A protein surface crowded with carboxylates is hard to bind, because each charged group gives up water when covered and needs a polar partner in return. The site considered here, on archease from a Candidatus Bathyarchaeota archaeon, posed this problem. Its helical face mixed acidic side chains with a small nonpolar patch, beside strands bearing both charges.

Target sequence: MKRRRGRRYELLEHAGDAYIEAHGDTLEDALENAAEAMFDIMTDITTVEPVSRDEFTVEAGDEVELLHEWLDRLLIAFDVEGKLYSKFKVREISRADGRILLRAEAYGEPFKPSKHPSKVEVKAVTYHKMDVERRDGRVTVRFILDL

Starting binder, a 70-residue helical miniprotein: QRLMRIAEKILRFKEKLYKHLDDENNKKLEKEMKKFEKMFEEIEKNKDEEGMKKFKKEGLSFLKKLEKAQ

The two are predicted to dock like this:
């Protein structure tokens, strides 16, 4: 049975790690879906209620670095503050002087062991095979999570 | 090396803000950075797991302040 999530992101075969492809009509959409995919690796994202909002600002020199910095910053929030997120809104991506600035919001709740299954531990967001592709009016991002 | 990644992000935002702050605010930023450098050195020297947790929390709090200042 096919899941509708496979239209926004999917897990590709990769030995020992999670190789993910996420899609969107814009870079903003693809980054939102990439974040959903990462948290759906870590837990069952449908168990995470979007009741608390956090804000994020991320800086990068190119789009691949932006993807990395975005996902890594969210992973830090989980690792340090125990925050799980299930809804993401990239509000702005601005570009000036060879710099990209992302402003975003994420919605979720604190991790609760009795509520949120611990599926897979994500140790790091890697640059290995990381990619941002534009094709046929769509944006696809690819990344490997070190498990 | 999550500790290293938080430290790298703090340094990145500090360098950006340093170019745009007046002398008094640069002094405050330098003081905060010296505090984190000292904490990091002590954690590395002593392999202090409790200190590592404290650094992560205080480092993230400081990173959030730098992010808001942009």
């Amino acid at each position: 049975m096919k899941r509708r999530r496979g239209r926004r992101y999917e897990l590709l075969e990769h030995a020992g790690d999670a190789y993910i492809e996420a899609h969107g009509d814009t870079l903003e959409d693809a980054l939102e879906n990439a974040a959903e995919a990462m948290f759906d690796i870590m837990t069952d994202i449908t168990t995470v209620e979007p009741v608390s909002r956090d804000e994020f600002t991320v800086e990068a020199g190119d789009e691949v670095e932006l993807l990395h910095e975005w996902l890594d910053r969210l992973l830090i929030a989980f690792d340090v503050e125990g925050k799980l997120y299930s809804k993401f809104k990239v509000r702005e991506i601005s570009r000036a002087d060879g710099r990209i600035l992302l402003r975003a919001e994420a919605y979720g709740e604190p991790f609760k062991p009795s509520k949120h299954p611990s599926k897979v531990e994500v140790k790091a967001v890697t640059y290995h095979k990381m990619d941002v592709e534009r094709r046929d009016g769509r944006v696809t991002v690819r990344f490997i999570l070190d498990l | 090396q999550r500790l290293m990644r938080i430290a790298e992000k703090i340094l990145r935002f500090k360098e950006k803000l340093y170019k745009h702050l007046d002398d008094e605010n640069n002094k405050k930023l330098e003081k905060e950075m010296k505090k984190f450098e000292k904490m990091f050195e002590e954690i590395e020297k002593n392999k202090d797991e409790e200190g590592m947790k404290k650094f992560k929390k205080e480092g993230l709090s400081f990173l959030k302040k730098l992010e808001k200042a942009q």

All structures and binding outcomes below came from computation, and none was measured. Each design was compared with the working design, the best up to that point.

## Design 1: position 2

Arg2→Gln replaced a residue in the binder's first helix that formed a salt bridge with target Asp79, lay against Lys123 and hydrogen-bonded to the backbone of Val122 and Lys123. The change was computed to be unfavorable and was dropped. No reliable pose emerged, so the cause remained open.

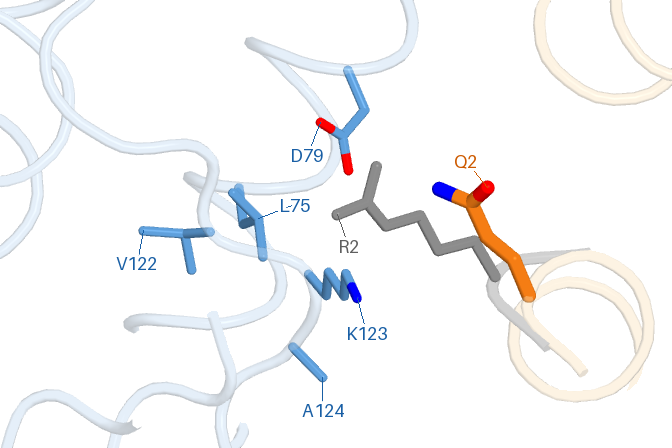
Arg2→Gln overlaid on the earlier pose near Asp79, Val122 and Lys123, with the old side chain gray, the new one orange and target residues blue. Each close-up shows one of several predicted models, with close polar atoms joined by dashes; only those that persist from model to model count as bonds in the text.

## Design 2: positions 12, 16 and 70

Arg12→Lys/Lys16→Arg/Gln70→Leu altered three contacts. Binder Arg12 had paired with target Glu59 and Glu65, Lys16 had rested against the like-charged Arg99, and the backbone of Gln70 had hydrogen-bonded to Arg103.

The combination was expected to enhance affinity and became the working design. Lys12 bridged Glu65 and Glu69, Arg16 took over Glu59 while remaining near Arg99, and Leu70 kept the backbone bond. Better distribution of positive charge among the glutamates may have helped, though no single change could be credited.

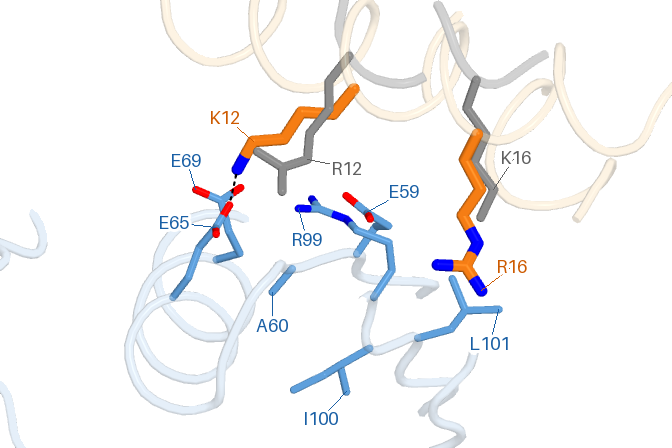
Arg12→Lys/Lys16→Arg with target Glu59, Glu65, Glu69 and Arg99.

## Design 3: positions 2, 13 and 16

In Arg2→Trp/Phe13→Val/Arg16→Met, the outgoing arginines had paired with target Asp79 and Glu59, respectively, and Phe13 had covered the strand from Thr57 to Glu59. This set was computed to be unfavorable and was not kept. Trp2 lay against Val80, Met16 touched Glu59 and Arg99 without forming an ion pair, and Val13 made no lasting contact. A weaker hold on the strand was one plausible cause.

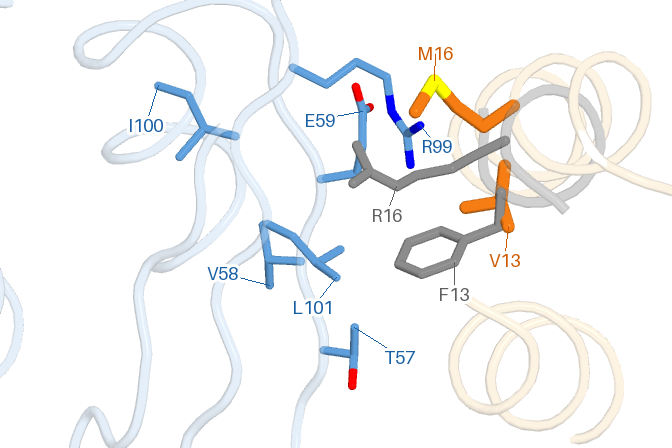
Arg16→Met/Phe13→Val beside target Thr57, Val58, Glu59 and Arg99.

## Design 4: position 67

Glu67→Arg reversed a charge in the binder's third helix. The glutamate had formed a salt bridge with target Arg73 and met Thr57 through packing and a backbone hydrogen bond. A large reduction in affinity was expected, and Glu67 stayed. The complex could not be modelled with confidence, but repulsion between the new arginine and Arg73 was a reasonable inference.

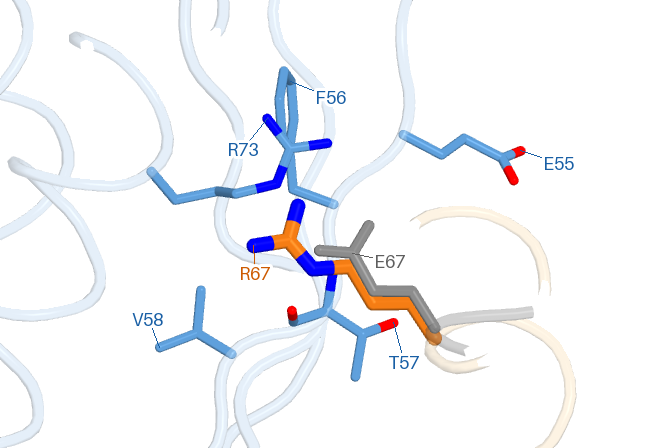
Glu67→Arg superimposed on the earlier pose near target Thr57 and Arg73.

## Design 5: positions 12, 60 and 67

Lys12→Phe/Leu60→Ile/Glu67→Gln removed the binder charges facing target Glu65, Glu69 and Arg73, and reshaped a leucine resting on Ile76, Val80 and Glu81. Computed to be strongly unfavorable, the set was discarded. It gave no dependable pose. Losing ion pairs on two helices may have mattered, although the isoleucine could also have contributed.

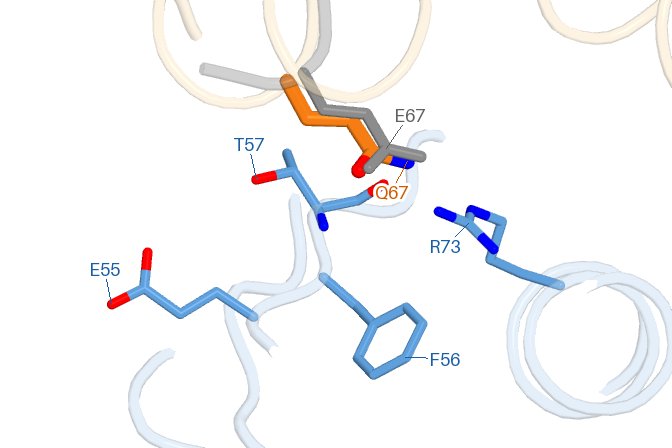
Glu67→Gln placed on the earlier pose beside target Thr57 and Arg73.

## Design 6: position 2

Arg2→Val shortened the binder side chain that still paired with target Asp79 and bonded to the backbone of Val122 and Lys123. This change was expected to enhance affinity greatly, and it was carried forward. Val2 merely packed against Asp79, so the contacts did not explain the gain. The arginine's salt bridge was evidently dispensable in the model, which meant that lost charge alone could not account for the earlier glutamine result.

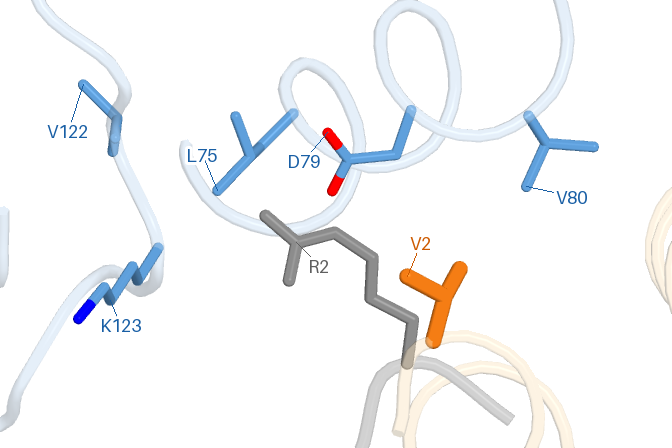
Arg2→Val near target Asp79, Val122 and Lys123.

## Design 7: position 6

Ile6→Leu exchanged isomers where the binder's first helix leaned on target Ile76. Expected affinity was essentially unchanged, and Ile6 was retained. Leucine only grazed Ile76, suggesting some latitude in the shape of this nonpolar contact.

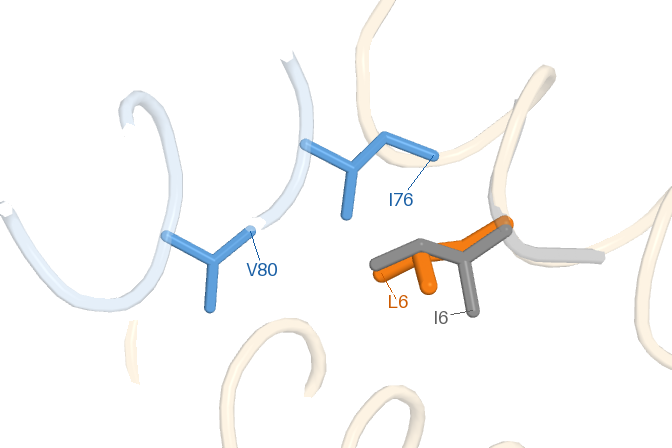
Ile6→Leu opposite target Ile76 and Val80.

## Design 8: position 5

Arg5→Tyr replaced a binder residue that bridged both Asp72 and Asp79 of the target while lying across Ile76. The change was computed to be highly unfavorable and was abandoned. No trustworthy pose was found. Arginine probably suited this spot because its aliphatic stem could cover Ile76 while its charged tip served two carboxylates, a combination tyrosine could not offer.

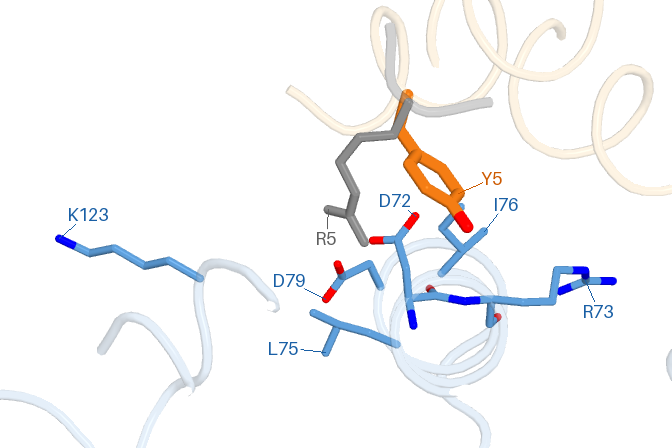
Arg5→Tyr overlaid on the earlier pose among target Asp72, Ile76 and Asp79.

## Design 9: positions 16, 56 and 67

Arg16→Trp/Lys56→Leu/Glu67→Tyr took away the binder's salt bridges to target Glu59 and Arg73, along with a lysine that touched Val80. Affinity was expected to fall sharply, so the working design stood. The binder could not be placed reliably. Aromatic rings may have been poor substitutes for charged partners, but the three effects were inseparable.

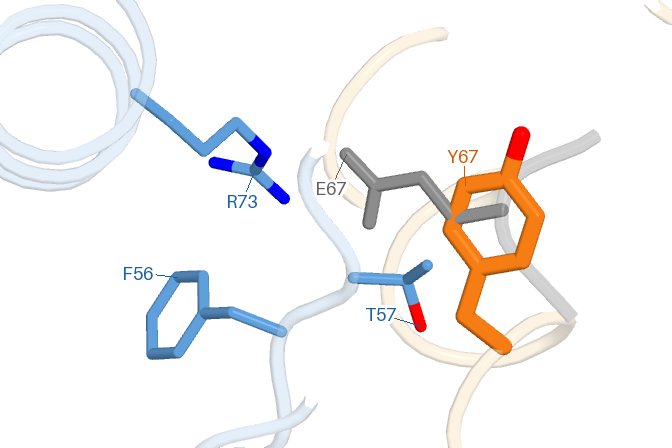
Glu67→Tyr set on the earlier pose near target Phe56, Thr57 and Arg73.

## Design 10: positions 9, 16 and 67

With Lys9→Trp/Arg16→Tyr/Glu67→Thr, three charged binder residues were exchanged. Lys9 had paired with target Glu69 and Asp72 and touched Ile76, while Arg16 and Glu67 had paired with Glu59 and Arg73. The result was computed to be very unfavorable, and none of the changes was kept. Without a credible pose, crowding by the rings and lost polar partners both remained possible causes.

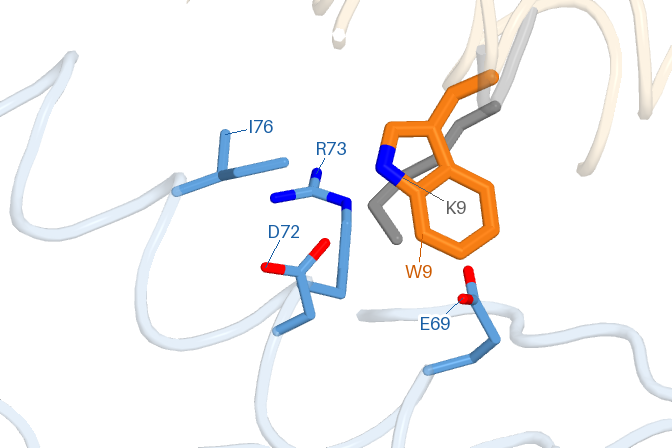
Lys9→Trp superimposed on the earlier pose beside target Glu69, Asp72, Arg73 and Ile76.

## Design 11: position 56

Lys56→Arg preserved the charge of a third-helix binder residue resting on target Val80. It was computed to be about neutral, and lysine stayed. Arginine made the same contact, presumably because either long side chain could lie against valine.

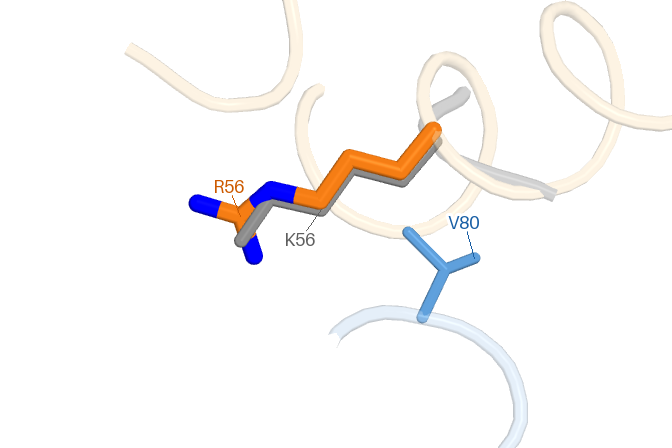
Lys56→Arg next to target Val80.

## Design 12: position 9

Lys9→Pro altered the binder's first helix where it met target Glu69, Asp72 and Ile76. The change was expected to reduce affinity severely and was rejected. Pro9 held no steady contact with the target. Proline offers carboxylates no hydrogen-bond donor and lacks the backbone NH that a helix uses, so it probably cost both polar contacts and helical regularity.

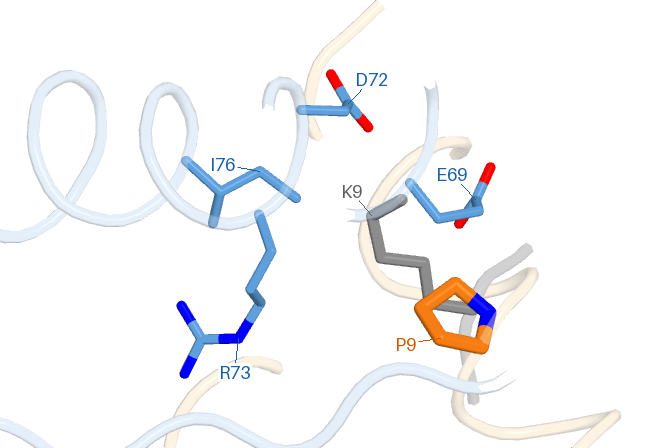
Lys9→Pro facing target Glu69, Asp72 and Ile76.

## Design 13: positions 13, 63 and 70

Phe13→His/Leu63→Phe/Leu70→Ala changed three nonpolar binder residues. Phe13 had covered target Thr57 through Glu59, Leu63 had brushed Arg73, and Leu70 had leaned on Leu101. The trio was computed to be markedly unfavorable and was set aside. Its binding geometry was unresolved, though disturbed packing along the target's strands was a possible explanation.

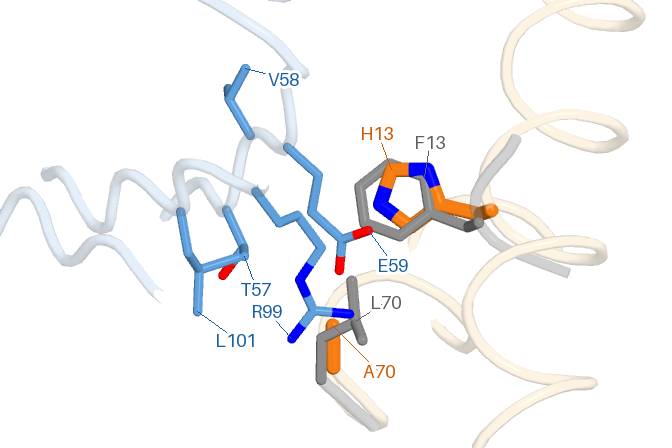
Leu70→Ala/Phe13→His near target Thr57, Val58, Glu59 and Leu101.

## Design 14: positions 5, 6 and 13

Arg5→Gln/Ile6→Phe/Phe13→Leu lay wholly within the binder's first helix. Arg5 had bridged target Asp72 and Asp79, Ile6 had touched Ile76, and Phe13 had lain on Thr57 through Glu59. A steep drop in affinity was expected, and the original residues remained. No convincing complex emerged. The result agreed with a need for Arg5, but the altered packing could also have been responsible.

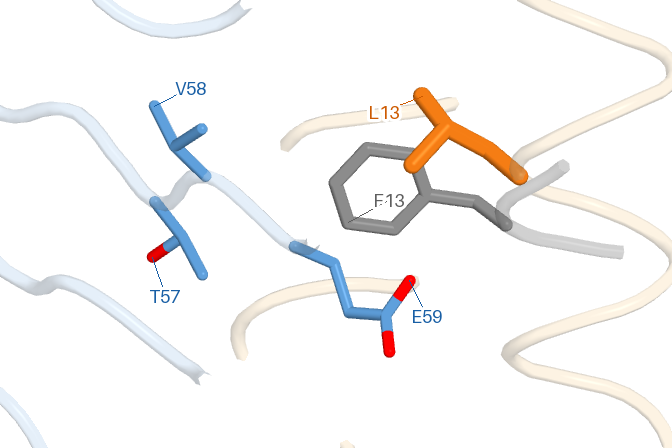
Phe13→Leu laid onto the earlier pose against target Thr57, Val58 and Glu59.

## Design 15: position 63

Leu63→Arg put a charge at a binder position that had only skimmed target Arg73. This was computed to be strongly unfavorable, so leucine was kept. The pose was uncertain, but a second cation beside Arg73 would plausibly have been repelled. Even a lightly touching position could thus be restrictive.

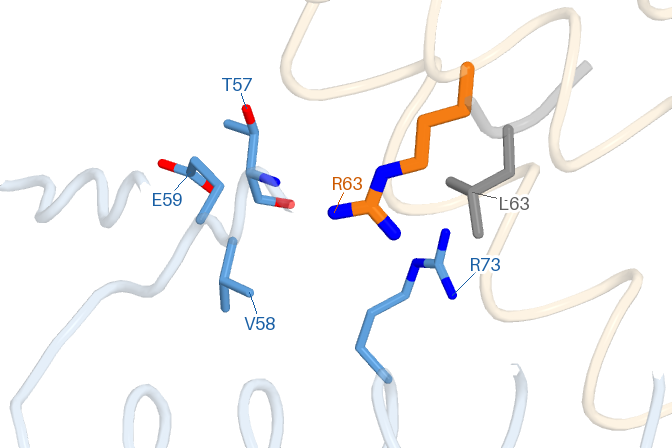
Leu63→Arg overlaid on the earlier pose near target Thr57, Glu59 and Arg73.

## Design 16: position 9

Lys9→His replaced the binder lysine that paired with target Glu69 and Asp72 and touched Ile76. It was expected to enhance affinity and entered the working design.

His9 hydrogen-bonded to both carboxylates and packed against Glu69 and Arg73. A compact, largely neutral ring may have satisfied the acids while sitting more comfortably beside Arg73. Elsewhere, binder Lys19 gained a salt bridge to Asp97, Leu63 settled against Arg73, and Lys12 traded its ion pair with Glu69 for packing. Val2 lost contact with Asp79, as did Leu60 with Ile76.

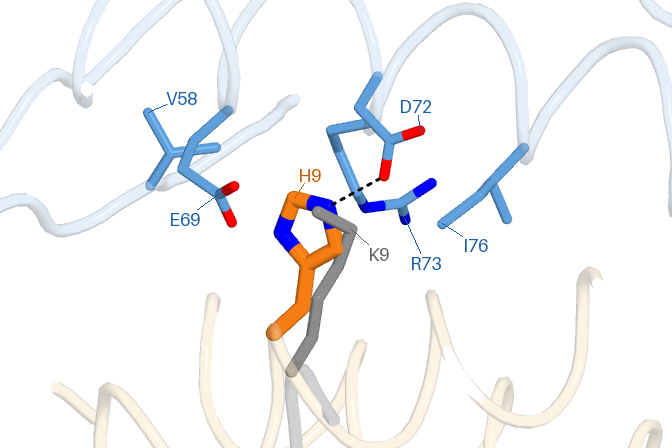
Lys9→His among target Glu69, Asp72, Arg73 and Ile76.

## Design 17: positions 11, 15 and 41

Leu11→Met/Glu15→Ala/Glu41→Ala involved residues in the binder's first and second helices that had no persistent target contact. The set was computed to be favorable and was adopted. The new side chains also stayed clear of the target, although binder Leu60 regained Ile76. Direct contacts explained little, but less negative charge near an acidic site, or alanine's preference for helices, may have helped.

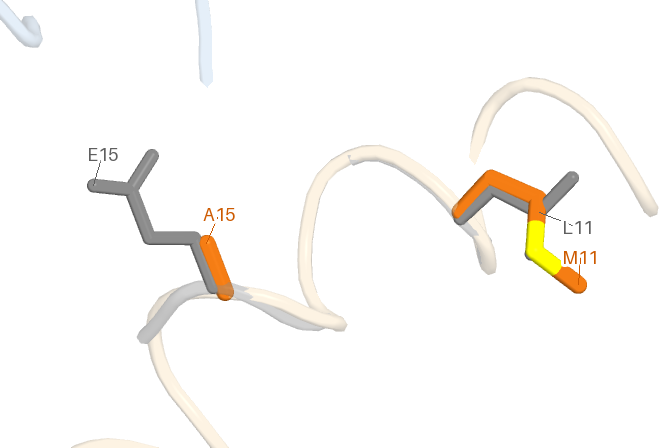
Glu15→Ala/Leu11→Met, with no target residue close enough to be drawn.

## Design 18: position 61

Ser61→Glu added a charge at a third-helix binder position lacking steady target contact. Expected affinity hardly moved, and serine was retained. Glu61 lay near the like-charged target Glu81, perhaps with enough water around it to soften the repulsion.

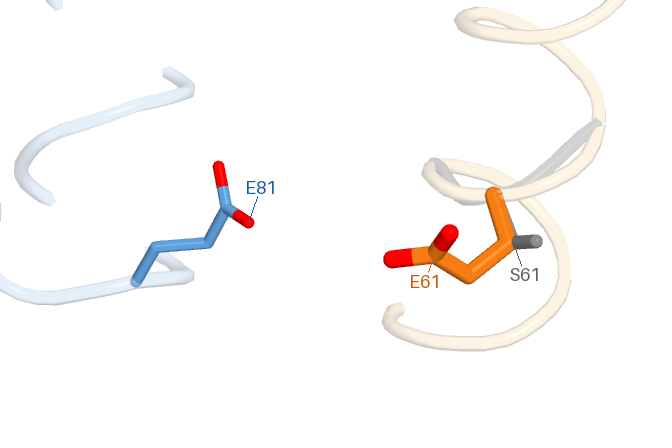
Ser61→Glu near target Glu81.

## What the predictions favored

Design 17 was the best overall, with a confidently modelled interface and a predicted affinity far above that of the start. It carried Arg2→Val/Lys9→His/Leu11→Met/Arg12→Lys/Glu15→Ala/Lys16→Arg/Glu41→Ala/Gln70→Leu.

Final sequence: QVLMRIAEHIMKFKARLYKHLDDENNKKLEKEMKKFEKMFAEIEKNKDEEGMKKFKKEGLSFLKKLEKAL

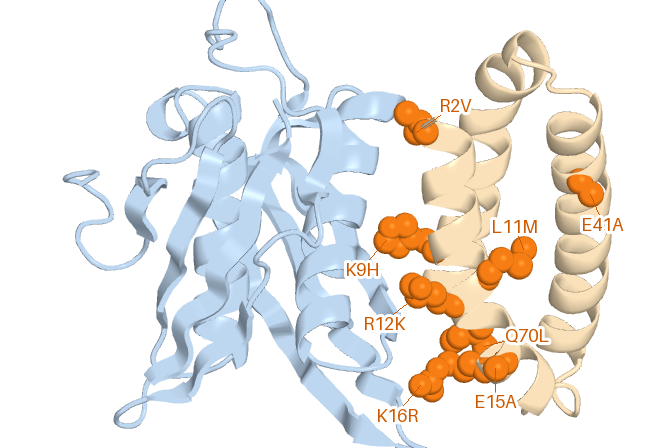
The whole final complex, with the target pale blue, the binder pale orange and side chains differing from the start as orange spheres.

The predictions favored a first helix that supplied cations or hydrogen-bond donors to the target's acids. Binder Arg5 served Asp72 and Asp79, His9 served Glu69 and Asp72, and Lys12, Arg16 and Lys19 paired with Glu65, Glu59 and Asp97. The third helix answered target Arg73 with Glu67 and the uncharged Leu63, while Lys64 paired with Glu81.

Nonpolar binder residues completed the modelled interface: isoleucine or leucine at position 6 near Ile76, Leu60 on Ile76 and Val80, and Phe13 on Thr57, although positions 13 and 60 were never varied alone. Valine was preferred at position 2, for reasons the contacts left unclear.

The predictions argued against cations at positions 63 and 67, proline at 9 and tyrosine at 5. With less certainty, since those changes came in groups, they also disfavored trading the charges at 12, 16 and 67 for neutral or aromatic side chains.